Student: A phenylalanine sits in a loop at this site, beside a proline. The target is a YqcC-like domain-containing protein from unclassified Porticoccaceae, with this sequence: MSRTYQQLSAMAKALEKELQNEGLWLTKPPSKVALSSAEPFAVDTLSFIQWLQFLFLPRIKQMCDEAAQLPEVSSIAPMAEEYFKSHQVDGDTIVARLTLIDQLITNA

The starting design is an 87-residue minibinder: MELSDKEKEEFSEGAYAFNLFKELYEKLKEAGGKSFSELAEEDRKEAFELMRRLGRAKAKGDPNAEELEEEARELIDRIVERFKESQ

Predicted starting complex, target first:
Amino acid sequence: MSRTYQQLSAMAKALEKELQNEGLWLTKPPSKVALSSAEPFAVDTLSFIQWLQFLFLPRIKQMCDEAAQLPEVSSIAPMAEEYFKSHQVDGDTIVARLTLIDQLITNA
Amino acid sequence: MELSDKEKEEFSEGAYAFNLFKELYEKLKEAGGKSFSELAEEDRKEAFELMRRLGRAKAKGDPNAEELEEEARELIDRIVERFKESQ
């Protein structure tokens, strides 16, 4: 596994840990139908936190495990910043973790 | 394993694509809609394409991104108004 994938895997694990520490890690998964939404980002069936936990993070881990081609750019941290502002929640640590992931993917 | 076309769009479209898709969905829901499939097909396609353009512009630091964002918000409002009129 290259250094990039090792770093990305570690960053994904750190984000998971931080979601757990902040009490944002959900224990009940969305339904299979909700996870199969054809809408962008599953905006019709999932919250941002559900999308992050049940679609984004598993896909990142899969890309690392398979050494899959990474996307050219990633801008997920701004999504998180807007979500936390609109819900009046202090998500600064989560945004910081996503910023690192975005930077690694975009500069890779 | 390759990224799906949807995943390529989601990563490249970033925060503004998500936020604007969410804004469209929330306004549609406030107007009594339940799904983007209830929009006129031409309106849905136009909105999604403009949002994709904005997301790509933001991801690459294109100076036109602010103008595209304003255009997308105006389009969202027009689309929701047309949906209300069709009900």

How do they meet?

Tutor: That residue is the target's Phe41, and the binder's first helix meets it with Glu10, Phe18 and Phe21. On the same helix, Phe11 lies against the target's Phe56, Ile60, Met63 and Pro71. All the structures here, and every verdict on binding, are computed rather than measured.

Student: Are the binder edits Glu10 to Gln and Phe11 to Ile, together, expected to enhance or reduce affinity?

Tutor: They are expected to reduce it. Glu10 originally hydrogen-bonds to the backbone of target Phe41, and Phe11 covers a hydrophobic patch. Either interaction could suffer, but the mutant has no reliable pose to show which.

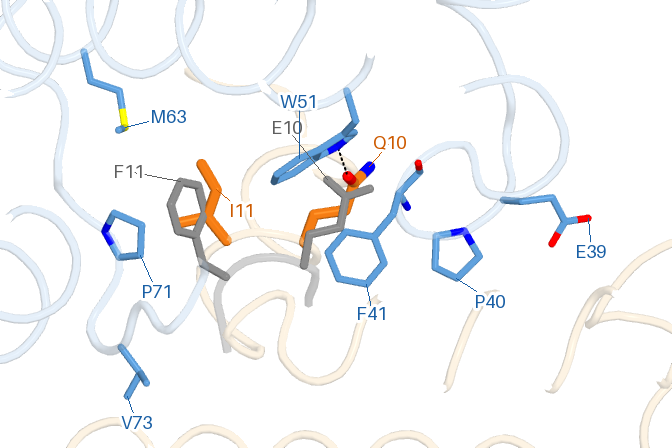
Phe11 to Ile and Glu10 to Gln near target Phe41, Met63 and Pro71, with old side chains gray, new ones orange and target residues blue. Only one of the repeated predictions is pictured each time, with dashes for its possible hydrogen bonds; some don't hold up in repeat predictions, and the text doesn't count them.

Student: Does Phe11 to Ser make a better binder?

Tutor: No, a worse one is predicted. Its placement is uncertain, but a small, polar serine probably cannot replace the ring against target Phe56, Ile60 and Met63.

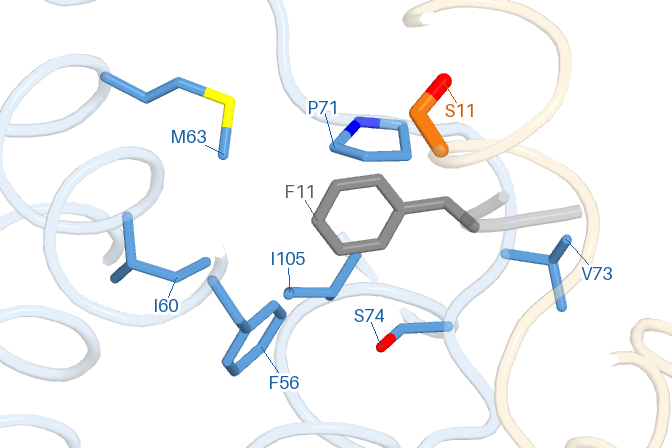
Phe11 to Ser beside target Phe56, Ile60, Met63 and Pro71.

Student: Does Phe11 to Arg make the binder stickier?

Tutor: No, it is modelled as less sticky, again without a dependable pose. Arginine has the bulk that serine lacks, but its charge presumably suits this oily patch poorly.

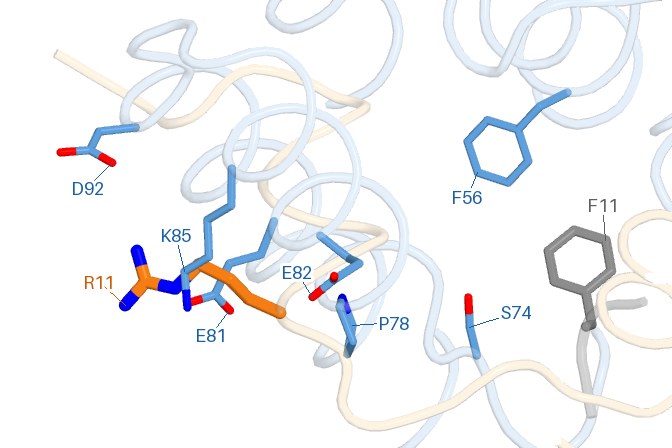
Phe11 to Arg, laid onto the earlier design's pose, with target Phe56, Ser74 and Pro78.

Student: Should Glu2 to Gln raise or lower affinity?

Tutor: It is expected to do neither, so Glu2 stays. It hydrogen-bonds to target Arg59 through its backbone, which glutamine could also do, though the mutant's pose is too uncertain to confirm that.

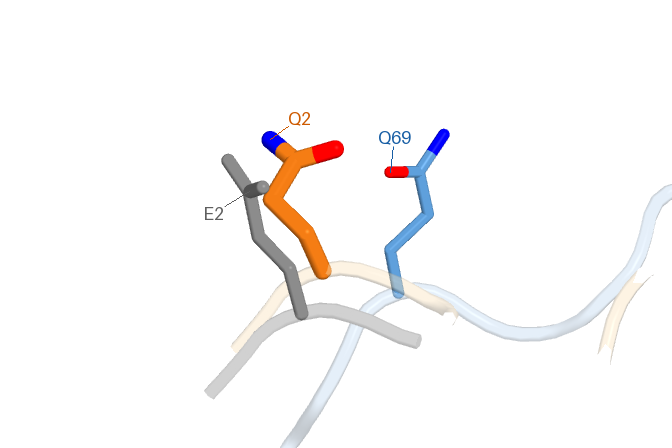
Glu2 to Gln with target Gln69.

Student: Do Lys6 to Tyr and Phe18 to Ile improve the binder?

Tutor: No, the prediction is worse. At the start, Lys6 hydrogen-bonds to the backbone of target Ser37, while Phe18 rests on target Phe41, Val43 and Met79. With two edits and no trustworthy pose, neither can be singled out.

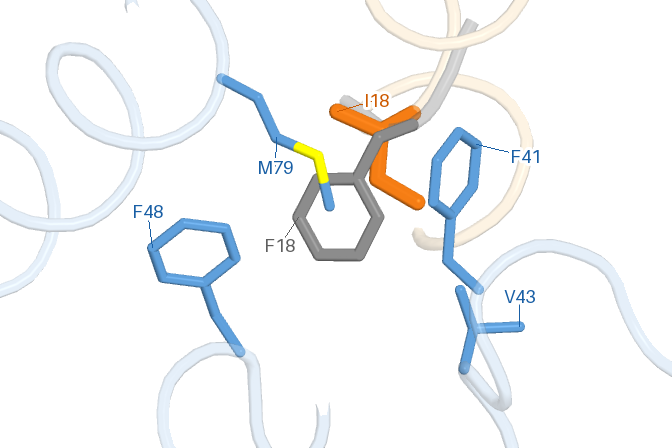
Phe18 to Ile among target Phe41, Val43, Phe48 and Met79.

Student: Is the binder stickier with Leu3 to Ala and Phe11 to Tyr?

Tutor: No, it is predicted to be less sticky. Both original residues touch target Met63 and Pro71. Alanine may cover too little, or tyrosine's hydroxyl may be awkward to bury, but the new contacts are unresolved.

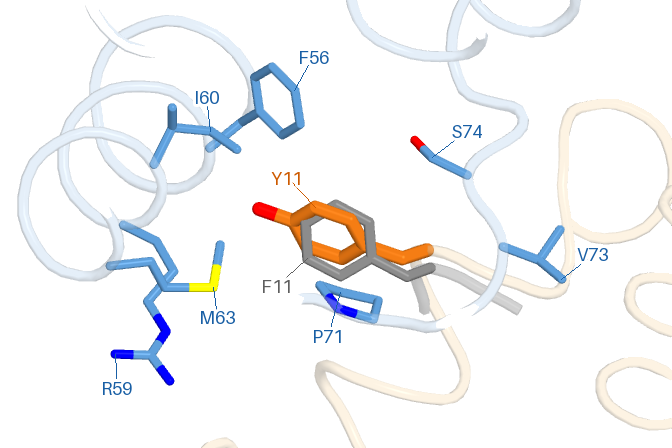
Phe11 to Tyr beside target Phe56, Ile60, Met63 and Pro71.

Student: Is Phe36 to Leu expected to be affinity-enhancing or affinity-reducing?

Tutor: Expected to be reducing. From a binder loop, Phe36 leans on target Glu39 and Val43. Leucine may lack the ring's reach, although this mutant cannot be placed reliably.

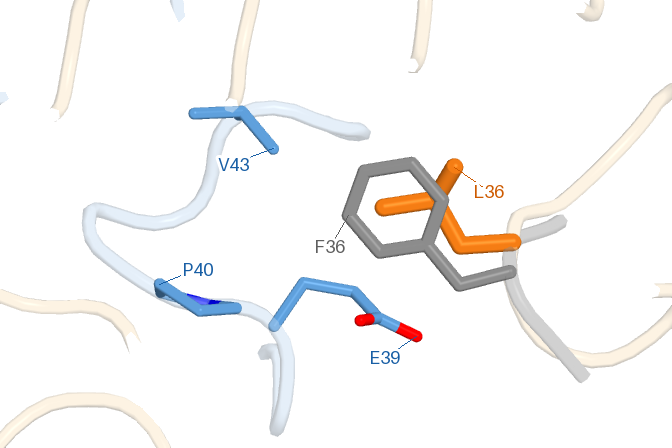
Phe36 to Leu, laid onto the earlier design's pose, with target Glu39, Pro40 and Val43.

Student: Does Glu10 to Ile make a better binder?

Tutor: No, it is computed to be worse. No clear pose emerges, but isoleucine's side chain cannot hydrogen-bond to the backbone of target Phe41, a plausible cost.

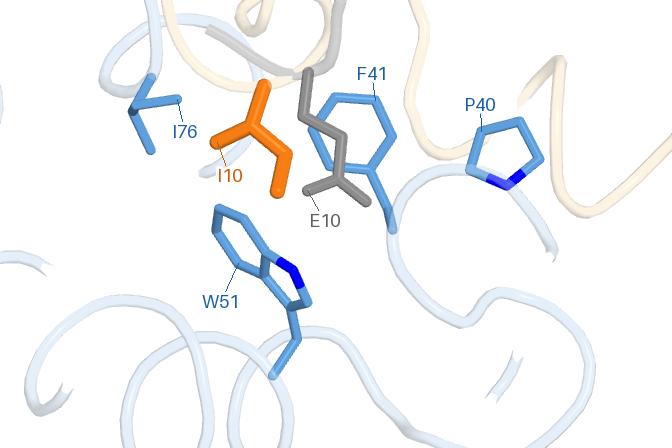
Glu10 to Ile near target Pro40, Phe41 and Trp51.

Student: Does Phe18 to Tyr make it stickier?

Tutor: Yes, it is predicted to be stickier, and this becomes the best design so far. Tyrosine keeps the contacts with target Phe41, Val43 and Met79 and adds the target's Phe48, so its extra reach may be what helps. Elsewhere, binder Ser12 meets target Val73, while Lys6 loses its bond to target Ser37.

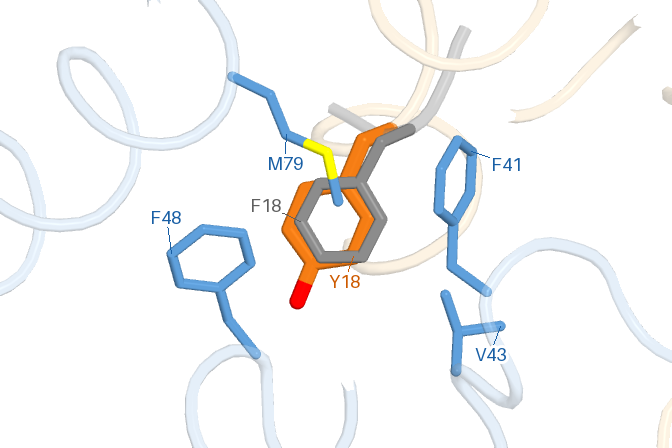
Phe18 to Tyr among target Phe41, Val43, Phe48 and Met79.

Student: On that design, should Phe21 to Tyr and Ile79 to Val enhance or reduce affinity?

Tutor: They are expected to enhance it, and both join Tyr18 in the best design so far. Either ring at position 21 touches target Pro40 and Val43, and position 79, in the binder's third helix, has no lasting target contact before or after. The contacts do not explain the gain or say which edit supplies it.

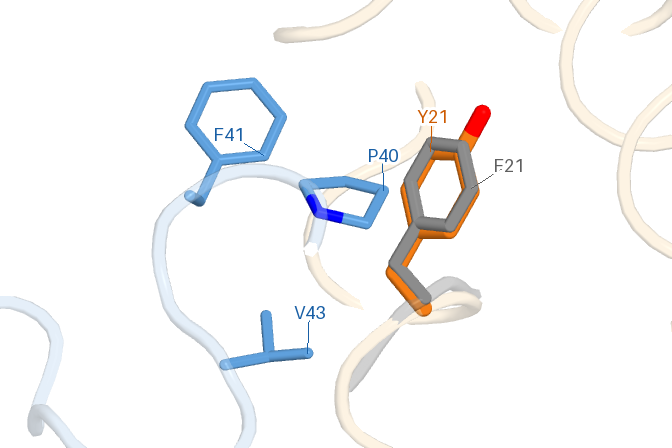
Phe21 to Tyr beside target Pro40, Phe41 and Val43.

Student: Does Leu3 to Tyr make a better binder than that?

Tutor: No, a worse one is predicted. Tyrosine touches target Met63 and Pro71 just as leucine does, so the local contacts offer no reason. Farther off, binder Lys6 gains contact with target Glu39, and binder Lys22 loses a hydrogen bond to the backbone of target Leu46.

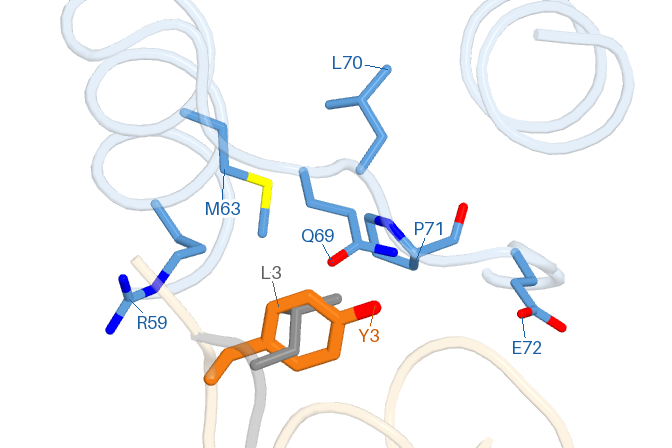
Leu3 to Tyr near target Arg59, Met63 and Pro71.

Student: Does Arg44 to Trp make the binder stickier?

Tutor: No, it is modelled as far less sticky. Arg44, in the second helix, only grazes target Glu39, and tryptophan finds no stable contact. Losing a positive charge near that glutamate may matter. Binder Lys22 and Tyr25 also lose their bonds to the target backbone at Leu46 and Asp44.

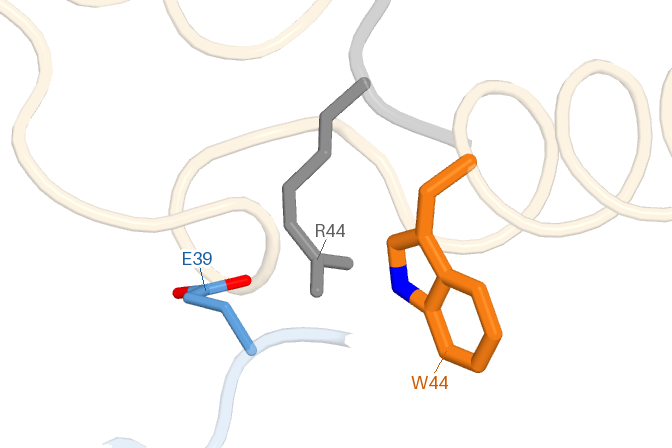
Arg44 to Trp with target Glu39.

Student: Is Tyr21 to Ile expected to raise or lower affinity?

Tutor: It is expected to lower it greatly. Isoleucine keeps target Pro40 and Val43 and even adds Phe41, but binder Tyr18 loses the target's Phe48, and Lys22 its backbone bond. Perhaps the shorter side chain lets the target loop settle differently.

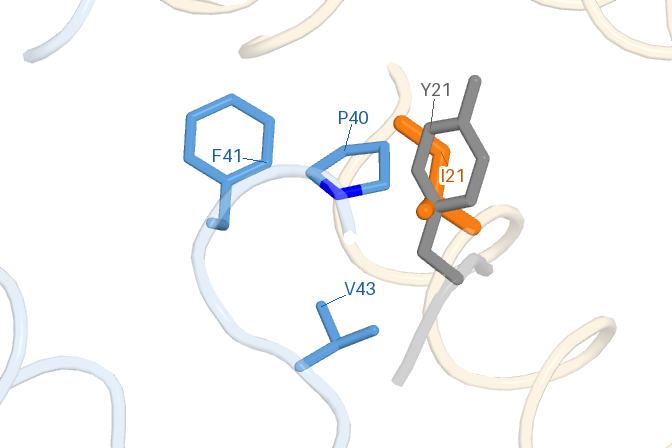
Tyr21 to Ile beside target Pro40, Phe41 and Val43.

Student: Do Glu2 to Arg and Glu10 to Thr improve the binder?

Tutor: No, the prediction is far worse. Position 2 trades a faint contact with target Arg59 for one with Gln69. Thr10 still touches target Phe41 but makes no bond to its backbone, possibly being too short, and the bond from binder Lys22 goes too.

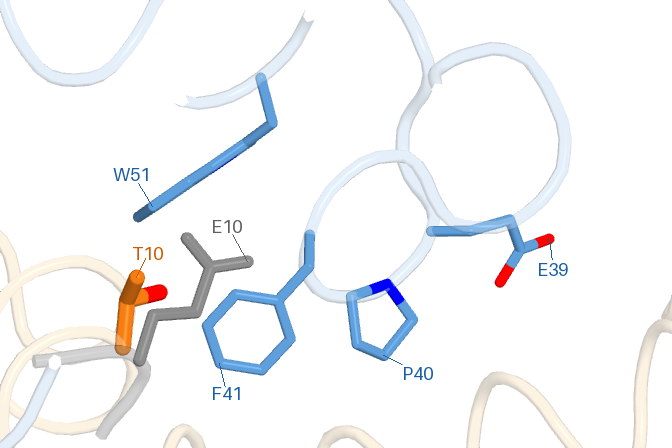
Glu10 to Thr near target Glu39, Pro40, Phe41 and Trp51.

Student: Is it stickier with Tyr18 to Arg and the binder's own Phe48 to Tyr?

Tutor: No, it is computed to be less sticky. Arg18 reaches the same target residues as tyrosine but brings a charge among hydrophobic groups, while Tyr48 keeps only a glancing contact with target Pro40. Either could be responsible.

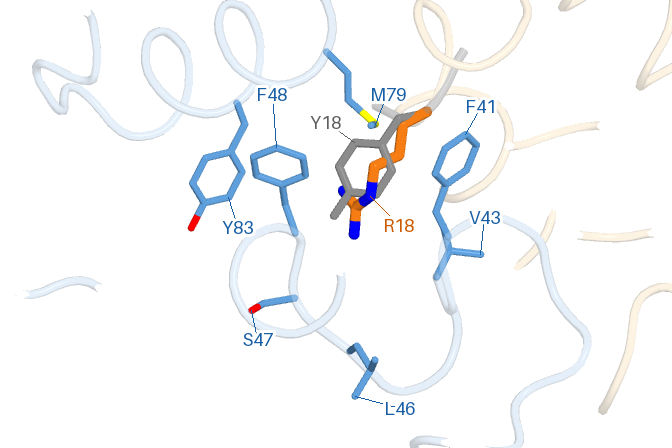
Tyr18 to Arg among target Phe41, Val43, Phe48 and Met79.

Student: Should Glu10 to Ala enhance or reduce affinity?

Tutor: It is expected to reduce it sharply. Alanine loses the hydrogen bond to target Phe41 and hardly reaches that residue at all. Binder Tyr18 and Lys22 also let go of target Phe48 and Leu46, suggesting that glutamate helps seat this whole stretch.

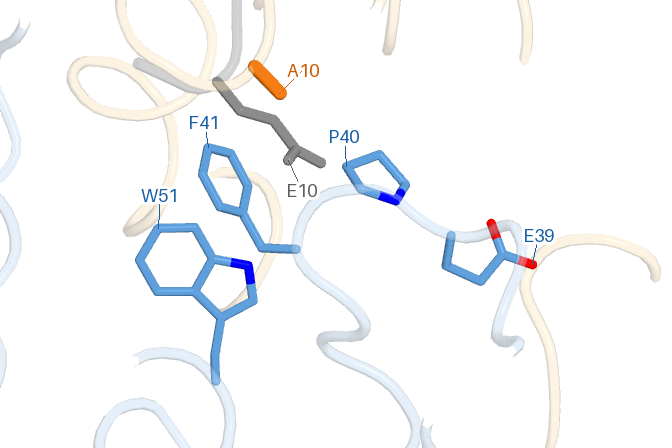
Glu10 to Ala near target Glu39, Pro40, Phe41 and Trp51.

Student: Does Glu2 to Arg alone make a better binder?

Tutor: No, it is predicted to be about the same, and it is not kept. Both side chains merely brush target Arg59. This points to Thr10 as the likely problem in the earlier pair.

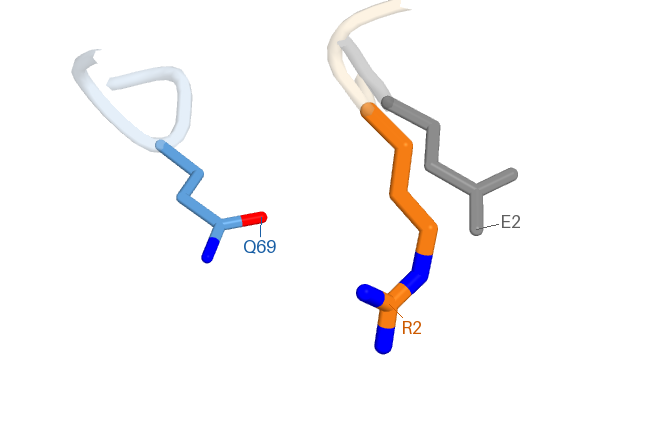
Glu2 to Arg with target Gln69.

Student: Do Met1 to Leu and Phe48 to Tyr make the binder stickier?

Tutor: No, it is modelled as much less sticky. Position 1 moves from target Gln62 to Glu66 and Ala68, Tyr48 again scarcely meets target Pro40, and binder Lys22 loses its backbone bond. Tyr48 is a suspect, but it never appears alone.

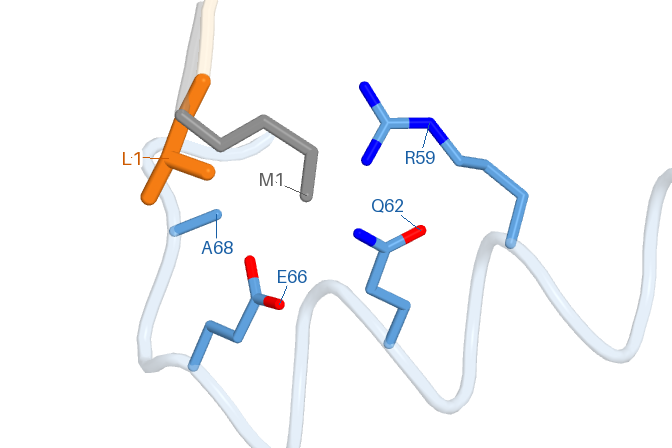
Met1 to Leu near target Gln62, Glu66 and Ala68.

Student: Is Lys22 to Arg expected to be affinity-enhancing or affinity-reducing?

Tutor: Expected to be enhancing, and it is kept. Lysine touches target Val43 and hydrogen-bonds to the backbone there and at Leu46. Arginine gives up Val43, keeps the Leu46 bond and lies against target Ser47, so its longer, flat-ended side chain may fit this loop better. Binder Ala15 and Asn19 also gain contacts with target Ser75 and Glu82, although binder Glu69 comes near the like-charged Glu82.

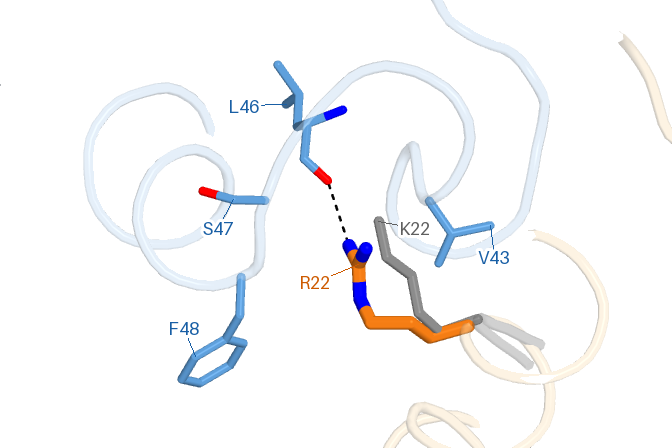
Lys22 to Arg beside target Val43, Leu46, Ser47 and Phe48.

Student: Which design is best overall?

Tutor: The one carrying Phe18 to Tyr, Phe21 to Tyr, Lys22 to Arg and Ile79 to Val. It is predicted to be far better than the start, with a confidently modelled interface: MELSDKEKEEFSEGAYAYNLYRELYEKLKEAGGKSFSELAEEDRKEAFELMRRLGRAKAKGDPNAEELEEEARELIDRVVERFKESQ

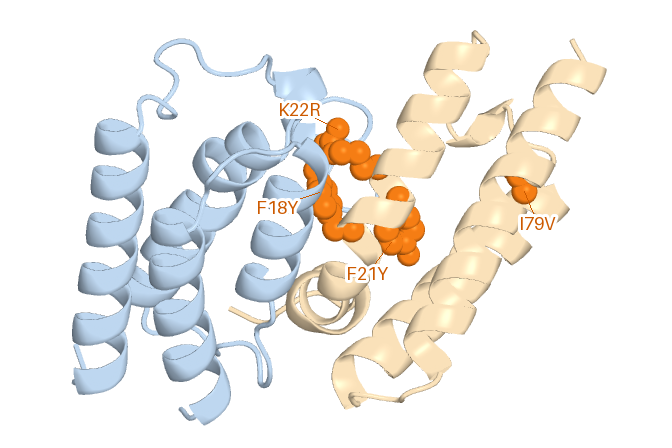
The final complex, with the target pale blue, the binder pale orange and side chains that differ from the start as orange spheres.

Student: What does this target want from a binder?

Tutor: The predictions favor a helix that combines aromatic packing with hydrogen bonds to the target's loop backbone. At binder position 11 they favor phenylalanine, against target Phe56, Ile60, Met63 and Pro71. At 18 they favor tyrosine, spanning target Phe41, Val43, Phe48 and Met79, and at 21 an aromatic ring over target Pro40 and Val43. The backbone is best served by glutamate at 10, bonding to target Phe41, and arginine at 22, bonding to target Leu46.

Around that core, they favor keeping the binder's Leu3, Phe36 and Arg44 and, less certainly, its Phe48, while position 2 tolerates glutamine or arginine. They disfavor a small polar or charged residue at 11, side chains at 10 that cannot make the backbone bond, and aliphatic replacements for the rings at 21 and 36.